Q: A lone tryptophan sits in the binding site of this target, a DUF5606 domain-containing protein from Sediminibacterium sp., and a leucine from a 90-residue minibinder rests against it.

The target is: MEYNKLISVTGMSGLFEMLSSKNDGAIVKSLEDNTTKFVSSRIHNFSHLESIEVYTIRENVNLADVFKAMDASKEALPSEKDAAAVKSYFQKVYPDMDFERVYASDMKKMVKWYGVLKANNITIELTEAPEEGE

The starting binder is: GRERLARELAPLVEEAVRYRRRARDGEPLSPAERARLMRIFDLAKEYKRRIGAEAYAWVVYQVQDREGGLRYLPRRQWALVRRVERRLRQ

Folding the sequences together gives this model.
């Protein structure tokens, strides 16, 4: 499965593969339990993982750049349940991250998402950005 | 005009961003809060139609910038925001 099909959904844990999009939502498959369901965009906000950005002390970066830095790092991945370990980890792996604007819950989420990507052998690649007026 | 409508939209987006952050962090929203979020979604679609996609994306971007956290903007809206940013930097 491709990185560009992965989404996060408000109110639902984990990552989902978008199987099809509808006018008012999407049919998705959970990467955690492989169940399929319809997610209404009127009730839930869903976001493609490839479109999420992370604050830095300079220009913001795509979340994929953070994941690639995690791939390149020799630092052991912490438990996402240990907030202090997670922050310390990112301070070493991505020191330009803006730790005043990226919250502890966001960092935990990035660790959890990274674990899911590795467990499913997902290659982290961005699709080309939409053309102007797309 | 469009500037006044954009100013009216900003507080609605601010409220929605806060609800969505809580939901993303696993905090339950009350039925009233969920209904309000759905109402905001409907209102935001109408504002977007009236002020245009670029102005809409810019308002959402600026609200997110004030609120912090991860930036969950659709790819099409990112393209519009980057276009505005380039114009403002020049």
């Amino acid at each position: 499965m491709e990185y560009n099909k992965l989404i996060s959904v408000t109110g639902m844990s984990g990552l989902f593969e978008m199987l099809s999009s509808k006018n008012d939502g999407a049919i998705v498959k959970s990467l955690e339990d492989n169940t399929t369901k319809f997610v209404s965009s009127r009730i839930h906000n869903f976001s493609h993982l490839e479109s999420i950005e992370v604050y830095t002390i300079r220009e913001n970066v795509n979340l994929a750049d953070v994941f690639k830095a995690m791939d390149a790092s020799k630092e052991a991945l912490p438990s996402e349940k240990d907030a202090a370990a997670v922050k310390s980890y990112f301070q070493k792996v991505y020191p330009d991250m803006d730790f005043e604007r990226v919250y502890a819950s966001d960092m935990k989420k990035m660790v959890k998402w990274y674990g899911v990507l590795k467990a499913n052998n997902i290659t982290i690649e961005l699709t080309e950005a939409p053309e102007e007026g797309e | 005009g469009r500037e006044r409508l954009a100013r009216e939209l900003a507080p609605l987006v601010e409220e929605a961003v806060r609800y969505r952050r809580r939901a993303r962090d696993g905090e339950p929203l009350s039925p009233a809060e969920r209904a309000r979020l759905m109402r905001i979604f409907d209102l935001a679609k109408e504002y977007k139609r009236r002020i245009g996609a670029e102005a809409y994306a810019w308002v959402v971007y600026q609200v997110q910038d004030r609120e912090g956290g991860l930036r969950y903007l659709p790819r099409r809206q990112w393209a519009l925001v980057r276009r505005v940013e380039r114009r403002l930097r020049q």

How are its mutants judged?

A: Each is compared with the running best, initially the starting binder. All structures and effects come from computation, not experiment. Mutations are always in the binder, and the partners they touch belong to the target.

Q: What do D42A, E67V and L70A do together?

A: Binder D42 forms a salt bridge with target R42, E67 has a backbone hydrogen bond to Y103, and the loop residue L70 nestles against I52, D106 and W113. The mutant ranks lower and has no reliable pose. Losing both a charge pair and hydrophobic bulk may be responsible.

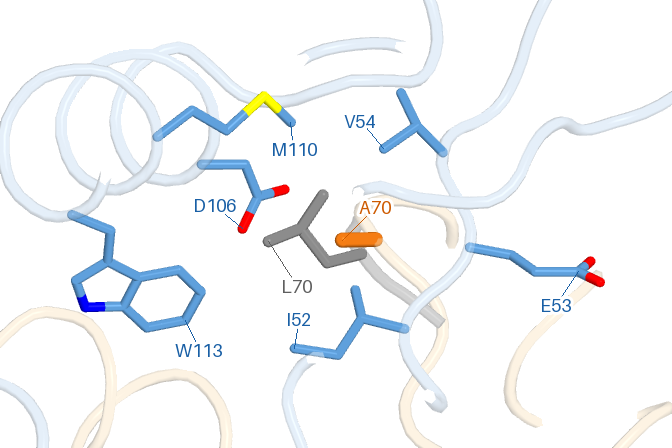
L70A is shown near I52, D106 and W113, with the old side chain gray, the new one orange and target residues blue. Here and below, any dashes link polar atoms that lie close in one sampled model; the discussion ignores those that don't recur across predictions.

Q: What about L70I with D65R?

A: L70 has those same neighbours, and D65 in helix 3 pairs with R101. Computed binding goes down, and the binder's placement is uncertain. Arginine could repel R101, while isoleucine's branching may fit poorly.

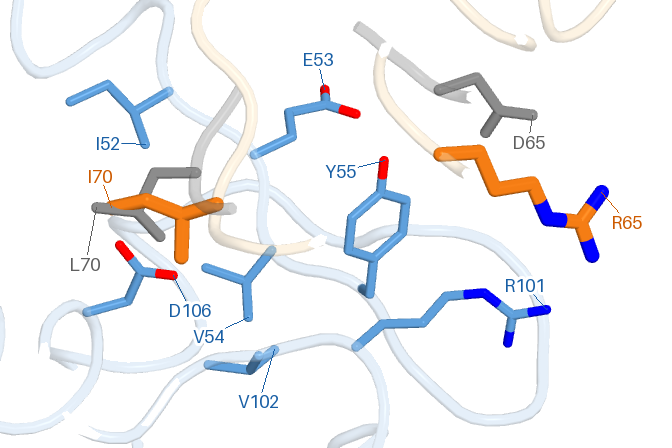
L70I and D65R appear with target I52, Y55, R101 and D106.

Q: And R20G, R71I and L73Q?

A: R20 in helix 1 touches N45. In the loop, R71 lies against E53 and Y55, hydrogen-bonding to both, and L73 has a backbone bond to S51. The predicted effect is negative. Without a trustworthy structure, the cause stays open.

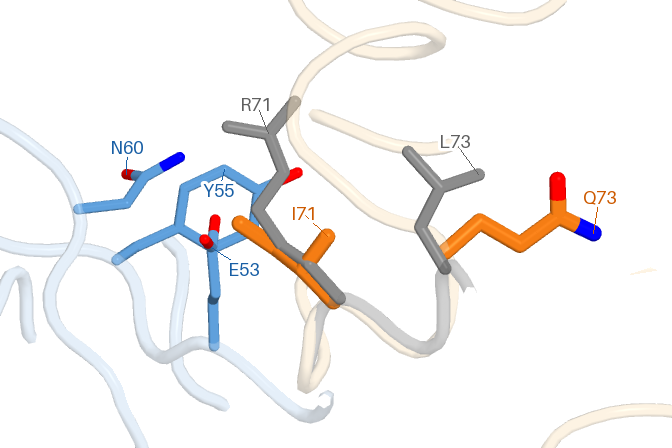
This view of the R71I and L73Q mutant includes target E53, Y55 and N60.

Q: How does R71L fare alone?

A: R71 bonds backbone to backbone with E53, besides its contact with Y55. The modelled interaction gets much stronger, making this the running best. Leucine keeps the backbone bond and both packing partners, losing the hydrogen bond to Y55. Nearby, binder L70 gains V54. A compact nonpolar side chain probably suits the tyrosine ring better than a flexible, charged one.

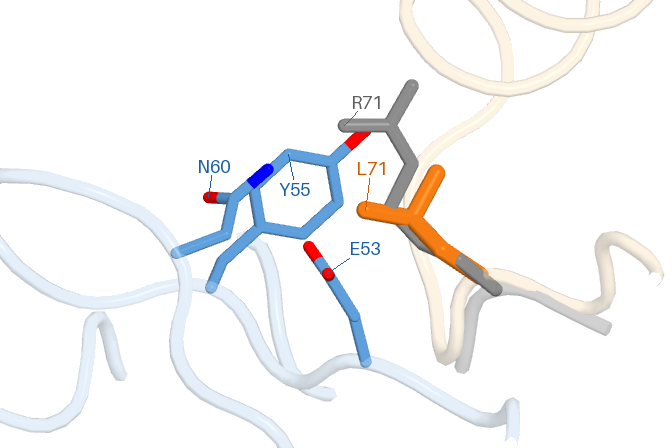
R71L is drawn beside target E53, Y55 and N60.

Q: What if L70I is combined with L71F?

A: L70 sits among I52, V54, D106 and W113, and L71 covers E53 and Y55. Computed binding drops sharply, leaving no dependable pose. Both replacements are hydrophobic, so shape seems to matter at one or both positions.

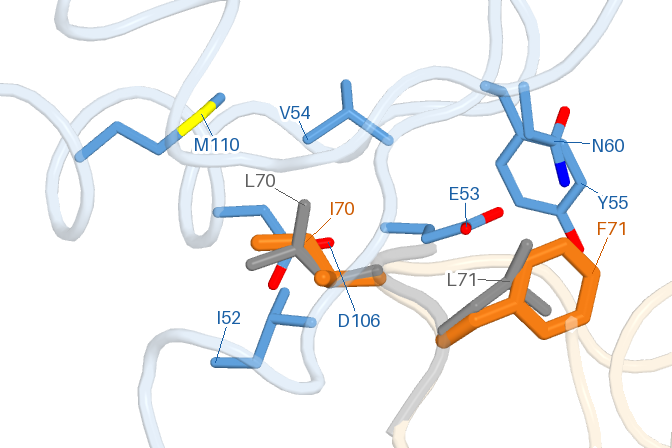
L70I and L71F are shown among target I52, E53, V54 and Y55.

Q: What comes of A23M, F41H and E46R?

A: A23 in helix 1 only grazes T10 and G11, while F41 and E46 in helix 2 have no consistent partner. The mutant ranks higher, and all three mutations join the running best. M23 reaches across T10, G11, I43 and H44, H41 leans on target R42, and R46 makes no lasting contact. The added packing plausibly helps, though no single mutation can take the credit.

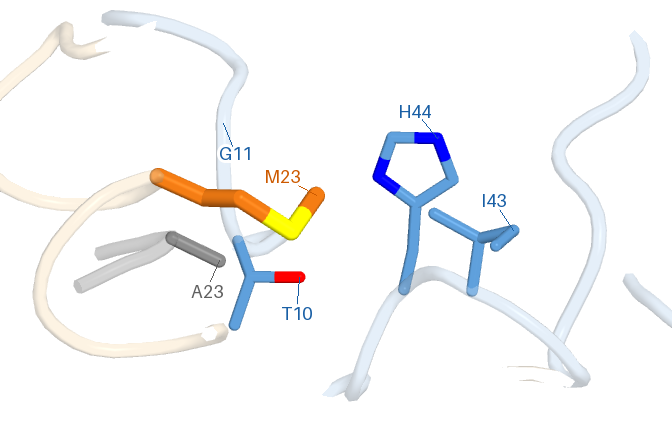
A23M appears with target T10, G11, I43 and H44.

Q: How about M38W, D42Y and L73N?

A: M38 in helix 2 rests on target R42 and I43, D42 pairs with that arginine, and L73 bonds to S51. The set is predicted to impair binding severely, and its geometry is unresolved. Crowding by two large rings and the loss of a charge are possible causes.

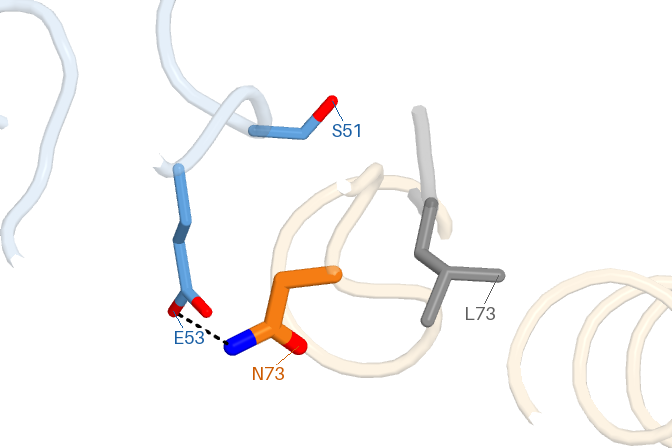
L73N is pictured beside target S51 and E53.

Q: And L37I with L73S?

A: L37 touches I43, and L73 has its backbone bond to S51. This mutant ranks far lower. Yet I37 still touches I43, and S73 bonds to S51 and meets E53. Some packing disappears elsewhere, including binder L70 against V54, but the contacts do not readily explain so large a fall.

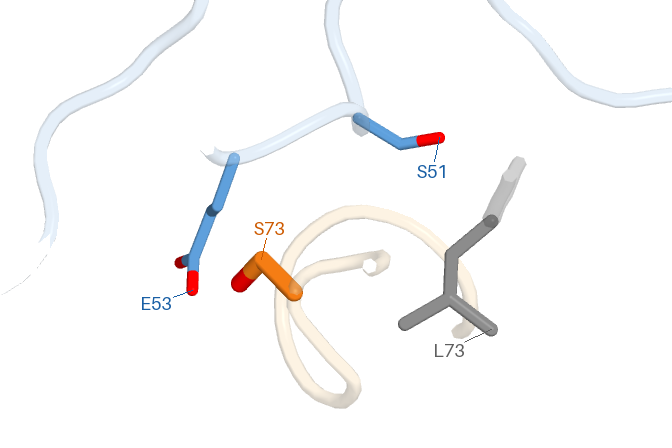
L73S is shown near target S51 and E53, with the old binder laid onto the new pose.

Q: What do R20E and L73E do?

A: R20 lies against N45 and hydrogen-bonds to it, while L73 holds S51. The modelled interaction gets much weaker. E20 keeps a bond to N45, but E73 hardly reaches S51, and binder R75 loses bonds to T127 and E128. An acid at 73 may be unwelcome near target E50 and E53.

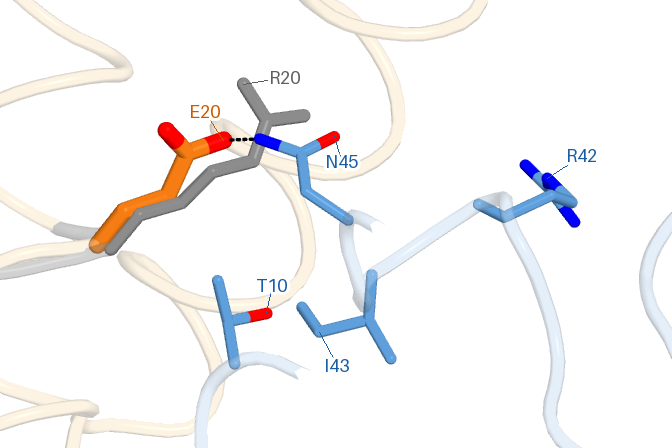
R20E is drawn with target T10, R42, I43 and N45.

Q: What happens with R82K?

A: R82 in helix 4 forms a salt bridge with E53. The predicted effect is strongly negative. Lysine retains the bridge, although binder Y72 loses touch with W113. Arginine's longer reach or broader charged group may matter, but the contacts offer no clear explanation.

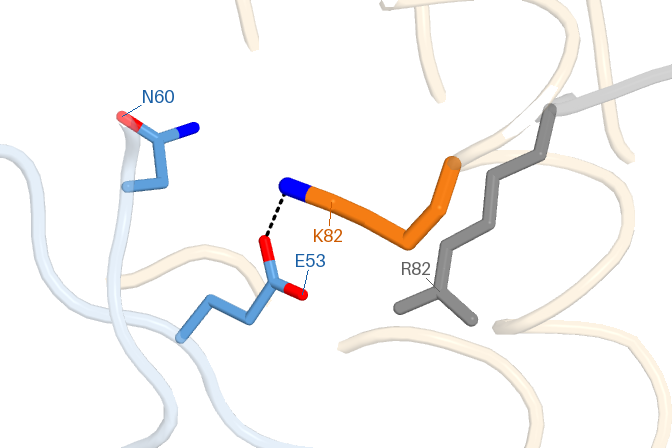
R82K appears beside target E53 and N60.

Q: What about R21W, R24H and D25L in helix 1?

A: R21 rests on Y103, R24 contacts T10 and K109, and D25 hydrogen-bonds to S105. Computed binding goes down. W21 stays on Y103 and H24 bonds to S105 and K109, but L25 merely brushes S105. Losing the aspartate near a target lysine could contribute.

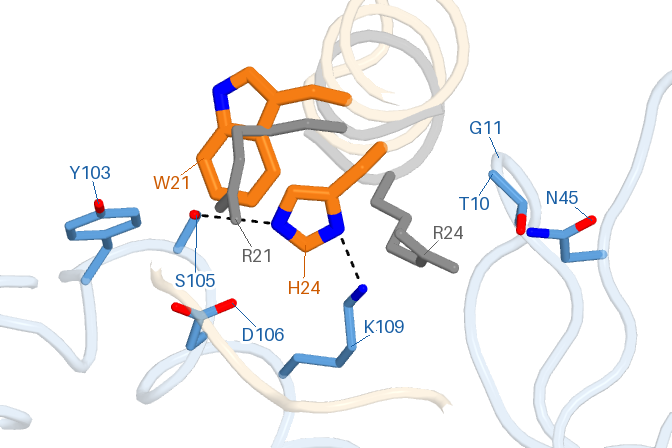
R24H and R21W are shown with target T10, Y103, S105 and K109.

Q: And L70P with L73N?

A: L70 is surrounded by I52, V54, D106, M110 and W113, and L73 bonds to S51. The mutant ranks much lower, with no credible placement. Proline probably fills the pocket poorly and constrains the loop, though N73 may share the blame.

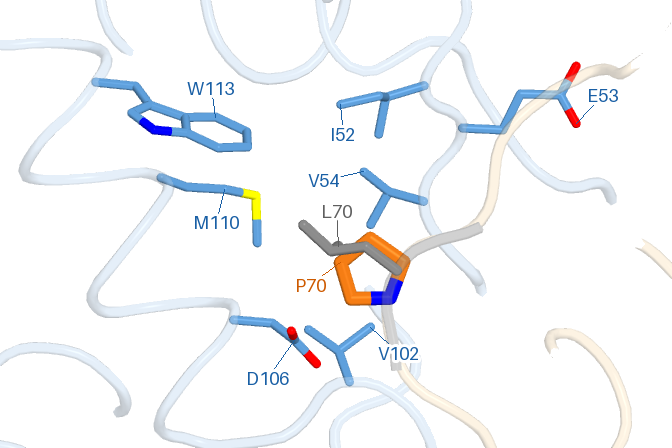
L70P is pictured among target I52, V54, M110 and W113.

Q: How do R20L, H41L and L71R fare?

A: R20 bonds to N45, H41 touches target R42, and L71 covers E53 and Y55. Together they are predicted to impair binding greatly, and no pose is convincing. That fits the earlier preference for leucine at 71, without clearing the other two mutations.

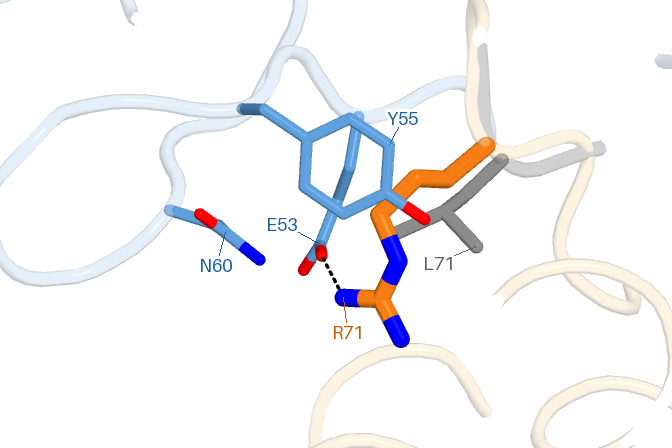
L71R is drawn near target E53, Y55 and N60.

Q: What is the effect of R24D and P74S?

A: R24 touches T10 and has a backbone bond to K109, while the loop's P74 skims S51. Computed binding goes up, and both enter the running best. D24 keeps T10, bonds to the backbone of G11 and forms a salt bridge with K109; binder Y72 also gains a bond to K109. S74 still only skims S51. Charge complementarity is the likely reason, although the two mutations are not separated.

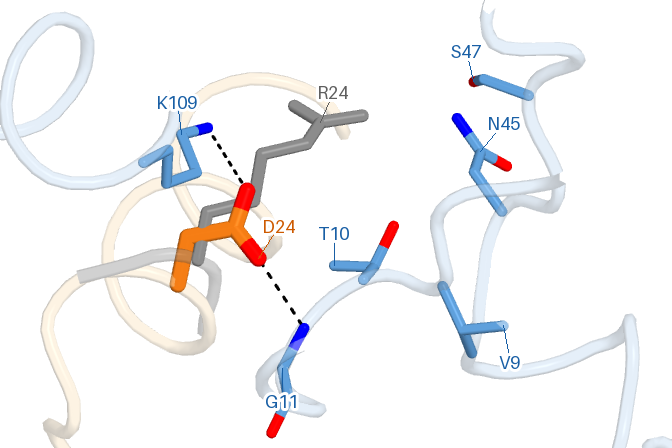
R24D appears with target T10, G11 and K109.

Q: What about R20K, E67F and R75K?

A: R20 contacts T10, I43 and N45, and E67 has its backbone bond to Y103. R75 in helix 4 pairs with E50 and meets T127 and E128. The ranking is essentially unchanged, so the running best stays. K20 retains T10 and N45, F67 the backbone bond, and K75 the salt bridge. Preserving those interactions may be enough.

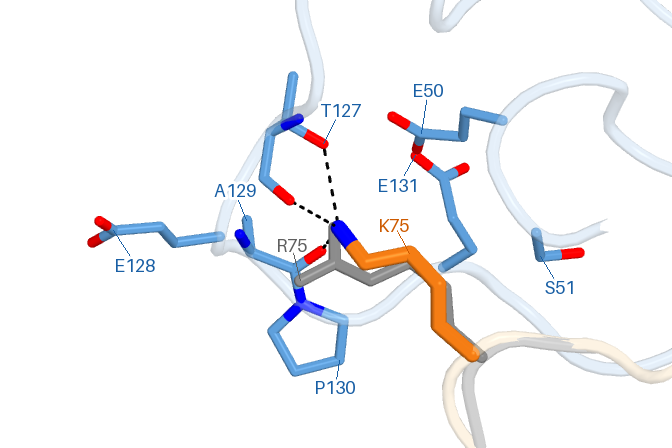
R75K is shown beside target E50, T127, E128 and E131.

Q: And D24L by itself?

A: D24 engages T10, G11 and K109. The modelled interaction gets weaker. Leucine lies against T10 and K109, but the salt bridge and the G11 bond vanish, as does binder Y72's bond to K109. This suggests that the aspartate's polar contacts are worth more here than nonpolar packing.

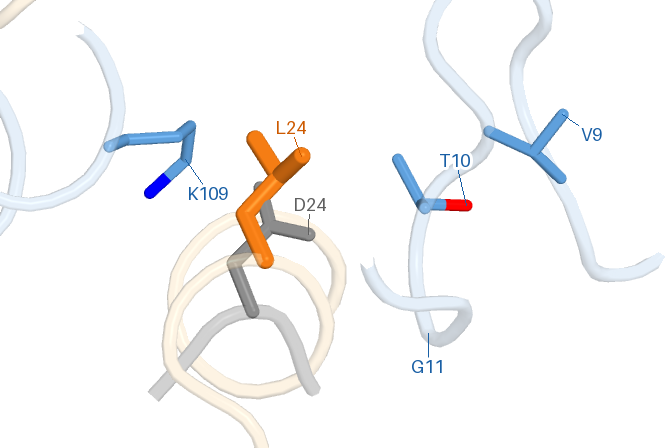
D24L is pictured with target T10, G11 and K109.

Q: What do G69V, L71R and W78H do?

A: G69 and L71 bond backbone to backbone with R101 and E53, respectively. W78 in helix 4 covers S51 and E53 and bonds to the S51 backbone. Computed binding falls steeply. V69 bonds to Y55 instead, R71 keeps its backbone bond but stops packing against E53, and H78 scarcely touches the target. Binder L70 also loses W113, so the loop probably sits differently.

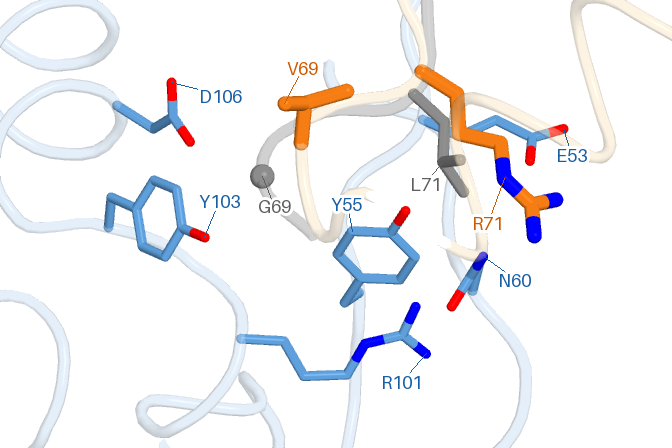
L71R and G69V appear with target E53, Y55 and R101.

Q: How about M23Y and L71A?

A: M23 lies across T10, I43 and H44, and L71 over E53 and Y55. The predicted effect is negative. Y23 trades T10 for G11, while A71 keeps the same partners. Alanine presumably buries less surface, though the tyrosine could also be at fault.

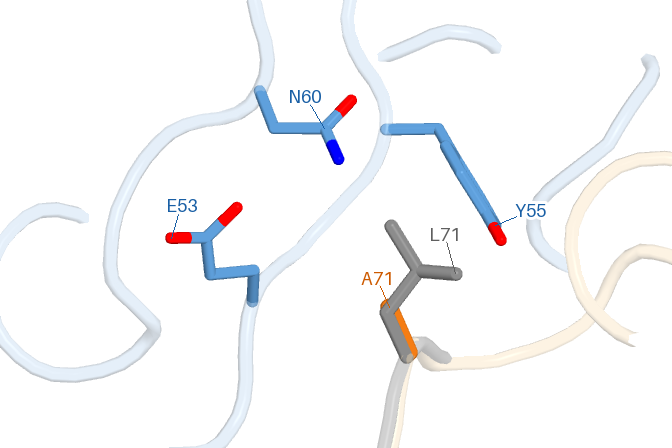
L71A is drawn beside target E53, Y55 and N60.

Q: And D65E, G68M and R75Y?

A: D65 bonds to Y55 and pairs with R101, G68 lightly touches Y55, R101 and Y103, and R75 pairs with E50. This mutant ranks far lower. E65 makes only a backbone bond to R101, M68 adds little, and Y75 settles against H48, E50 and P130. Both salt bridges are gone, along with binder G69's bond to R101, which likely accounts for much of the loss.

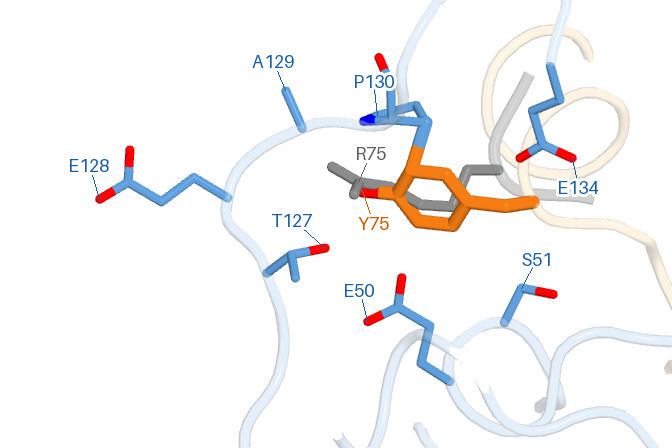
R75Y is shown near target E50, T127 and P130.

Q: Which design is best overall?

A: The one carrying A23M, R24D, F41H, E46R, R71L and P74S. It ranks far higher than the start, and its interface is predicted with confidence.

Its sequence is: GRERLARELAPLVEEAVRYRRRMDDGEPLSPAERARLMRIHDLAKRYKRRIGAEAYAWVVYQVQDREGGLLYLSRRQWALVRRVERRLRQ

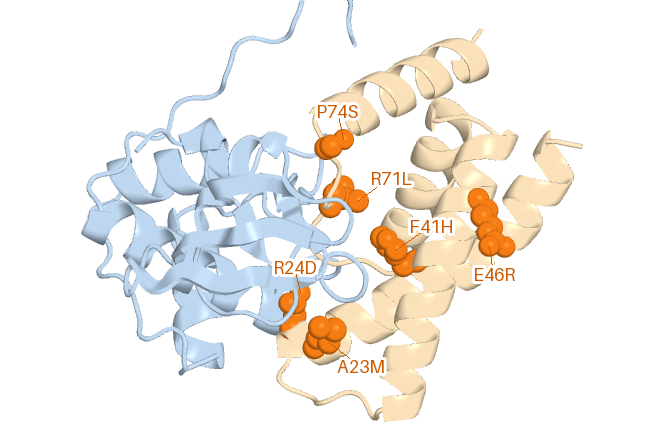
The whole final complex shows the target in pale blue, the binder in pale orange and side chains that differ from the start as orange spheres.

Q: What does this target want from a binder?

A: The predictions favor a loop held by backbone bonds from G69, L71 and L73 to target R101, E53 and S51. They favor leucine at 70, against I52, V54 and W113, and most clearly leucine over arginine at 71, against Y55. Binder Y72 and W78 extend this patch, while M23, L37 and M38 gather around target I43.

Around these, they favor complementary charges: aspartates at binder 24, 42 and 65 facing target K109, R42 and R101, arginine or lysine at 75 facing E50, and arginine at 82 facing E53.

Single mutations argue against leucine at 24 and lysine at 82. Replacing L70 or L73 also looks best avoided, since every such mutant ranks lower, although each carries other mutations too.